The target is the DUF3253 domain-containing protein from Salinicola.

Target sequence: MASSTDPATLRRAILALAEARGPAKTFCPSEVARQLDDDWRPLMAPIRACSRELIREGCLRVLQRGRTLSPDAPWHGAIRLQAPAHRDG

Starting nanobody, numbered sequentially along the chain: QLQLVESGGGLVQPGGSLRLSCAASGFTFSSYLMAWVRQPHGKGLEYIATIFLSSDVKYYSDSVKGRFTISRDNAKNTLYLQMNSLKPEDTAMYYCARLNKRGLSSIDYKGQGTQVTVSS

Plausible as they may be, the structures and binding effects here are computed, not measured.

The first candidate carries S105D, and predicted affinity is essentially unchanged. The binder's Ser105 hydrogen-bonds to target Asp6 and Thr9. Aspartate gives up those bonds and sits near the like charge of Asp6, but gains a salt bridge to target Arg12. The effects may cancel, and the starting design remains the parent sequence.

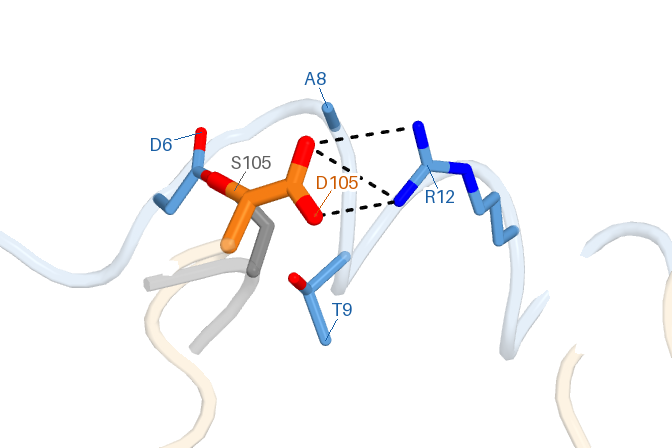
S105D, with the old side chain in gray, the new one in orange, and target Asp6, Ala8, Thr9 and Arg12 in blue. These views use one predicted model apiece and draw its polar contacts as dashes; the text follows the consensus of the predictions, so the two can differ.

With L104P, predicted affinity is higher. The binder's Leu104 rests against target Thr5, Thr9 and Leu36, whereas proline only grazes target Ser4 and Asp6. Elsewhere, binder Tyr59 reaches target Leu15, and binder Arg102 hydrogen-bonds to the backbone of target Asp39. Proline's own contacts don't explain the gain, which may come from repositioning the loop. This becomes the parent sequence.

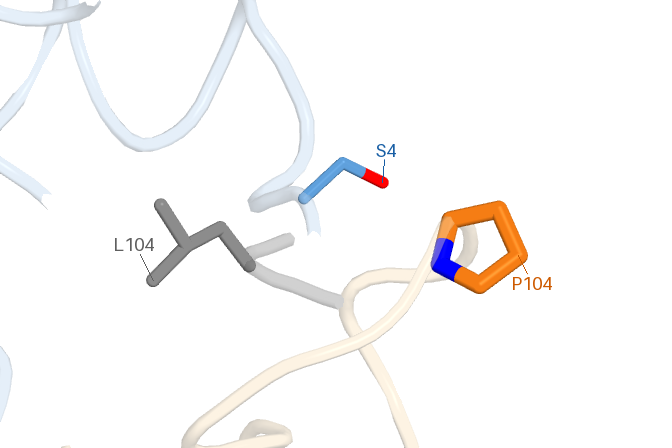
L104P beside target Ser4, with the old binder laid onto the new pose.

Pairing F52H with S54N is computed to be strongly unfavorable. The binder's Phe52 lies across target Arg12, Ala13, Ala16, Gln35 and Leu36, and its Ser54 makes a backbone hydrogen bond to that glutamine. The variant cannot be placed reliably. Histidine is probably a poor match for this patch, though either swap could be responsible.

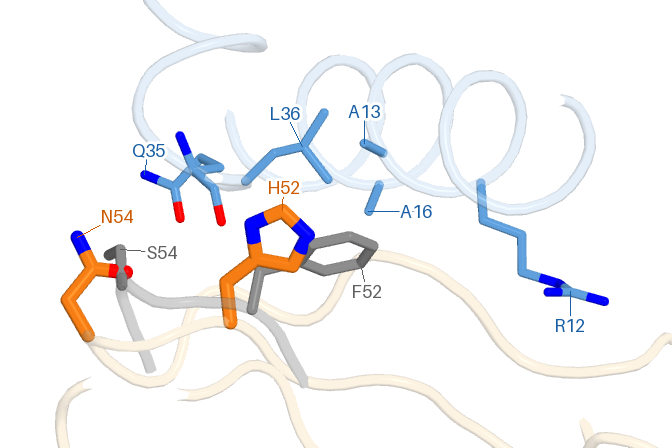
F52H and S54N overlaid on the parent's pose, with target Arg12, Ala13, Ala16, Gln35 and Leu36.

G103N lowers predicted affinity. The binder's Gly103 forms a backbone-to-backbone hydrogen bond with target Ser4, while asparagine merely brushes target Ser4 and Asp6. Binder Pro104 gains contact with target Thr9, but binder Tyr47, Tyr59 and Arg102 lose interactions with target Arg12, Leu15 and Asp37, respectively. Glycine's flexibility may matter beside a proline.

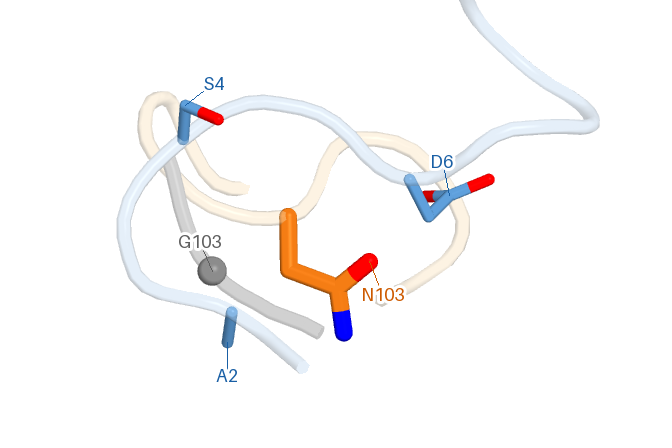
G103N near target Ala2, Ser4 and Asp6.

For F52I, predicted affinity is much lower. No dependable binding geometry emerges to replace the ring's contacts with the target helices. Since isoleucine is also hydrophobic, the likely lesson is that this patch needs the breadth and flatness of phenylalanine as well.

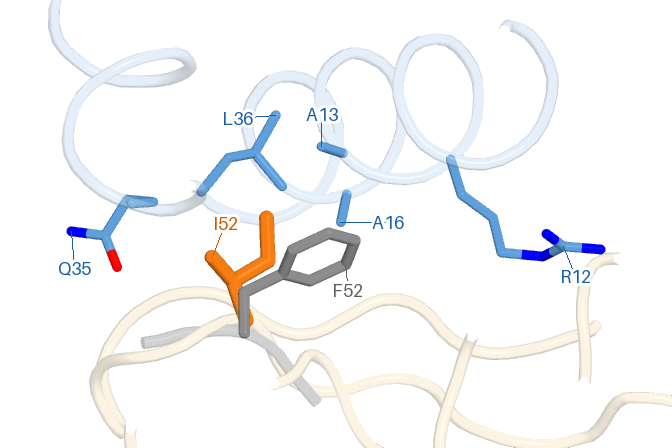
F52I with target Arg12, Ala13, Ala16, Gln35 and Leu36.

The combination of L33I, L53R and G103N is computed to be unfavorable. Binder residue 53 keeps its contact with target Gln35 and, as arginine, adds a salt bridge to target Asp38 and a hydrogen bond to the backbone of target Arg34. Binder Asn103 retains the backbone bond to target Ser4. However, binder Ile33 only skims target Leu36, where leucine packed, and binder Tyr47 and Phe52 both lose target Arg12. The lost packing may outweigh the polar gains.

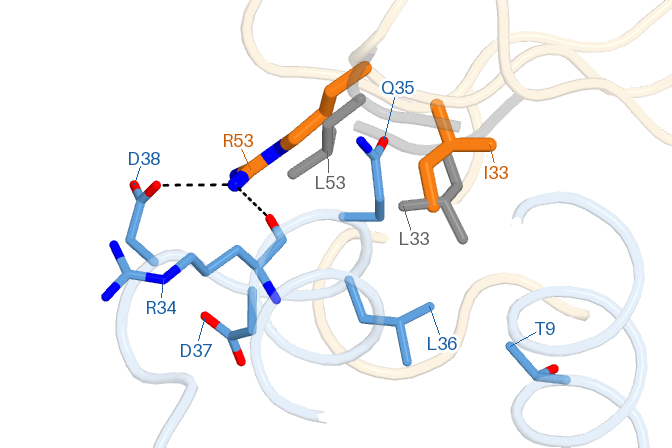
L53R and L33I with target Thr9 and the stretch from Arg34 to Asp38.

P104T gives lower predicted affinity. The binder's proline lightly touches target Ser4 and Asp6, but threonine finds no lasting partner, and binder Tyr59 slips off target Leu15. This fits the idea that proline acts through loop shape.

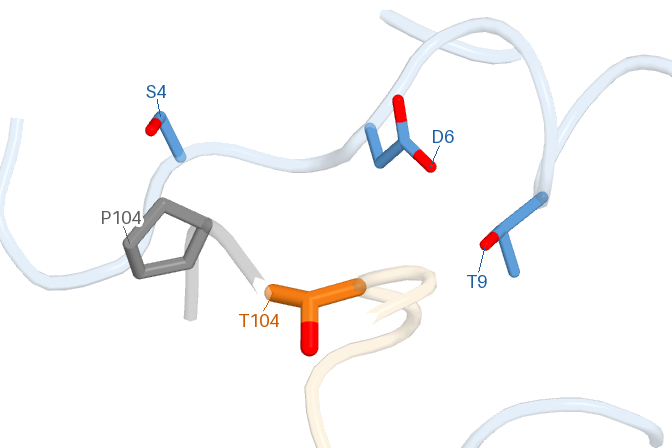
P104T near target Ser4, Asp6 and Thr9, with the old binder superimposed on the new pose.

When F52E and L53R come together, predicted affinity is far lower. The parent's contacts around target Gln35 give way to an uncertain placement. The likelier culprit is the glutamate, which would put a charge against target Ala13, Ala16 and Leu36, although this candidate doesn't separate the swaps.

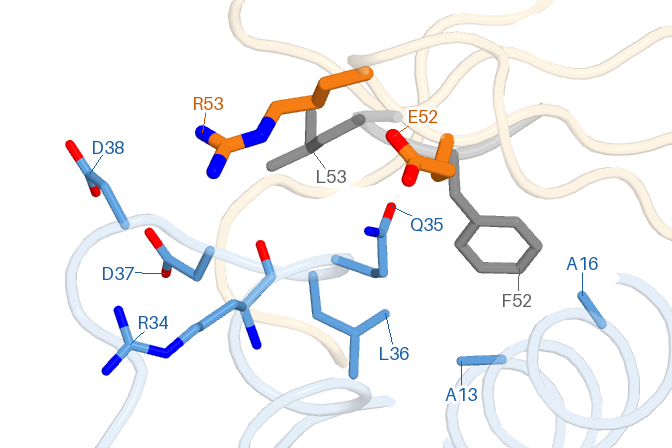
F52E and L53R laid onto the parent's pose, with target Ala13, Ala16 and Arg34 through Asp38.

Next come R102N, G103A and S106R, a set computed to be unfavorable. In the parent sequence, Arg102 forms salt bridges with target Asp37 and Asp39, while Gly103 and Ser106 hydrogen-bond to target Ser4 and Asp6. The variant docks differently, with its Asn102 barely engaged, its Ala103 against target Gln35 and its Arg106 bonded to the backbone of target Arg34. Losing the charge pairing may contribute.

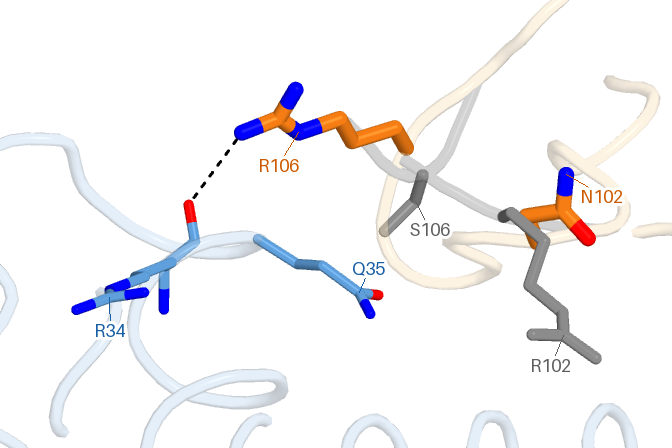
R102N and S106R beside target Arg34 and Gln35, with the old binder overlaid on the new pose.

Predicted affinity for the next pair, L53M and V57I, is much lower. The binder's Leu53 packs and makes backbone hydrogen bonds at target Gln35, and its Val57 nestles against target Ala16, Leu17 and Gln35. The variant has no trustworthy pose to inspect. Both swaps are conservative, so a tight fit at either position is possible.

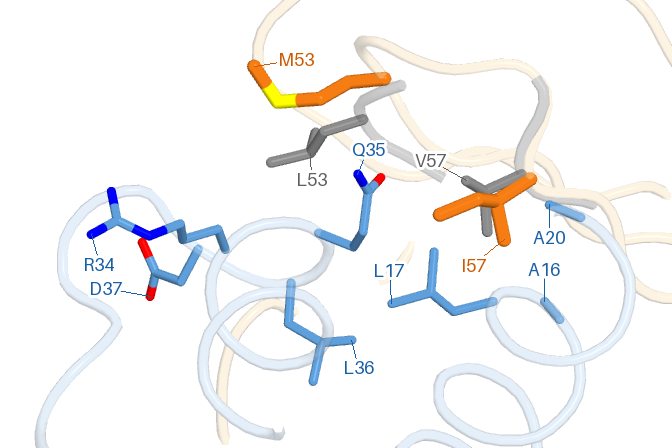
V57I and L53M superimposed on the parent's pose, with target Ala16, Leu17, Ala20 and Arg34 through Asp37.

A candidate combining L33I, G103N and P104L has higher predicted affinity. Binder Ile33 keeps the packing on target Leu36, and binder Asn103 leans on target Asp6 in place of glycine's bond to target Ser4. The restored Leu104 contacts target Thr9 and Arg12, with a backbone hydrogen bond to the threonine. Binder Arg102 loses its salt bridge to target Asp37 but gains a backbone bond to Asp6. Since G103N is computed to be unfavorable beside proline, these positions probably depend on one another. All three swaps enter the parent sequence.

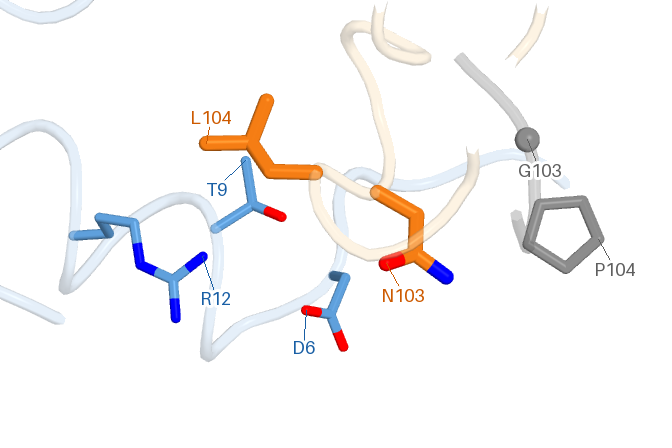
G103N and P104L near target Asp6, Thr9 and Arg12, with the old binder laid onto the new pose.

I33N with R102Y is computed to be highly unfavorable. The swaps remove a hydrophobic binder partner for target Leu36 and the arginine that engages target Ser3 and Asp6. Without a reliable model of the complex, the damage can't be assigned to either one.

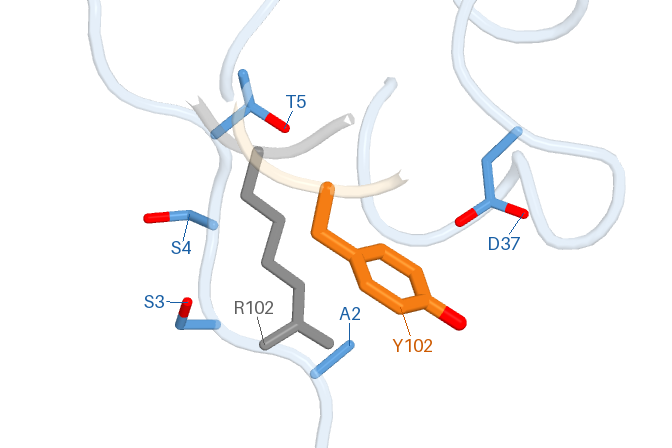
R102Y with target Ala2 through Thr5 and Asp37.

F52Y makes predicted affinity much lower. The binder's ring still covers target Ala13, Ala16 and Leu36, but leaves target Arg12 and Gln35. Binder Arg102 and Leu104 also lose their backbone bonds to target Asp6 and Thr9. The site seems unable to accommodate the added hydroxyl without disturbing the wider interface.

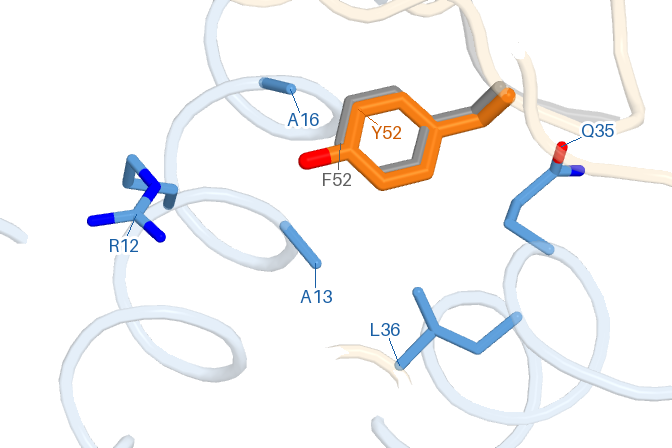
F52Y alongside target Arg12, Ala13, Ala16, Gln35 and Leu36.

With S31K, I33F and L104Y, predicted affinity is far lower. The binder's Ser31 hardly reaches target Asp38, whereas its Ile33 sits against target Leu36 and its Leu104 against target Thr9 and Arg12. The larger rings may crowd these sites, but the variant's position is too uncertain to tell.

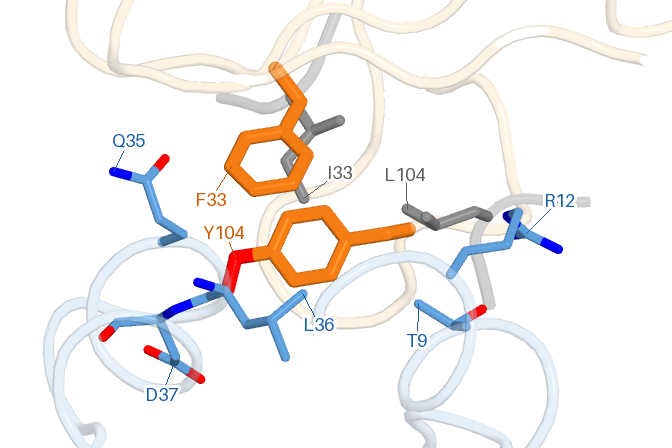
L104Y and I33F with target Thr9, Arg12, Gln35, Leu36 and Asp37.

The pair L53R and Y59F is computed to be favorable. Where binder Leu53 only packs against target Gln35, arginine also hydrogen-bonds there and to the backbone of target Arg34, and forms a salt bridge with target Asp38. Binder Ser54 adds a hydrogen bond to Gln35, and binder Phe59 keeps tyrosine's contact with target Arg12. Binder Phe52 loses that arginine, and binder Lys65 loses its salt bridge to target Glu19. The new polar network plausibly helps, but L53R is not tested alone and also appears in two unfavorable combinations above. Both swaps are carried forward.

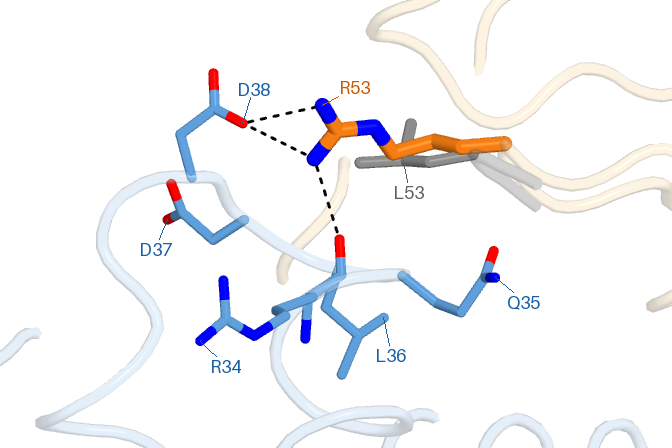
L53R beside target Arg34, Gln35, Leu36, Asp37 and Asp38.

K101R plus N103H leaves predicted affinity about the same. At binder position 101, arginine preserves lysine's salt bridge to target Asp37 and adds contact with target Leu36, while histidine at 103 meets target Asp6 as asparagine does. The main interactions survive, which may explain the tie, and the parent sequence stays.

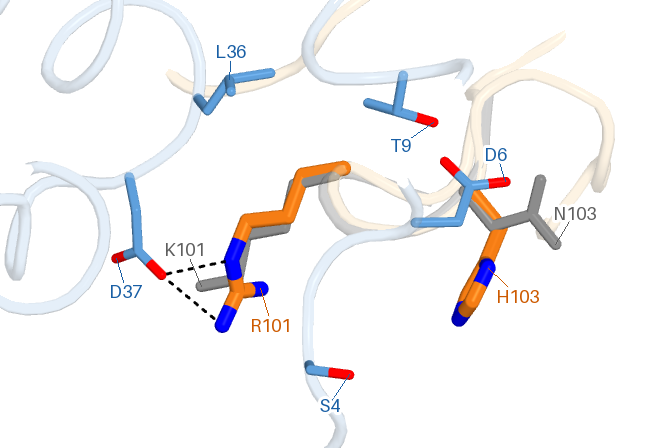
K101R and N103H with target Ser4, Asp6, Thr9, Leu36 and Asp37.

The best design overall differs from the start by L33I, L53R, Y59F and G103N, and its predicted affinity is much higher.

Final sequence: QLQLVESGGGLVQPGGSLRLSCAASGFTFSSYIMAWVRQPHGKGLEYIATIFRSSDVKFYSDSVKGRFTISRDNAKNTLYLQMNSLKPEDTAMYYCARLNKRNLSSIDYKGQGTQVTVSS

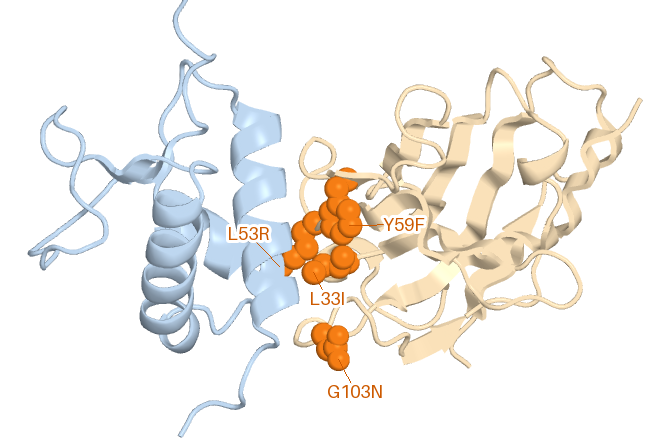
The whole final complex, with the target in pale blue, the binder in pale orange and the side chains that differ from the start as orange spheres.

The predictions favor a binder that covers the target's helical patch with closely fitting hydrophobic side chains. Binder Phe52 is the clearest requirement, lying over target Ala13, Ala16 and Gln35, and even isoleucine or tyrosine there sharply lowers predicted affinity. Around it, the best binder uses Ile33 against target Leu36, Val57 against target Ala16 and Leu17, and an aromatic ring at 59 against target Arg12.

At the edge, the models favor positive side chains facing the target's acidic loop: binder Arg53 for target Asp38, and lysine or arginine at binder 101 for target Asp37, with binder Ser54 hydrogen-bonding to target Gln35. Binder residues 102 to 104 are best treated as a unit that offers backbone hydrogen bonds to target Asp6 and Thr9. The predictions argue against replacing Phe52 and, more tentatively because the evidence comes from combined swaps, against polar or bulky residues at binder position 33.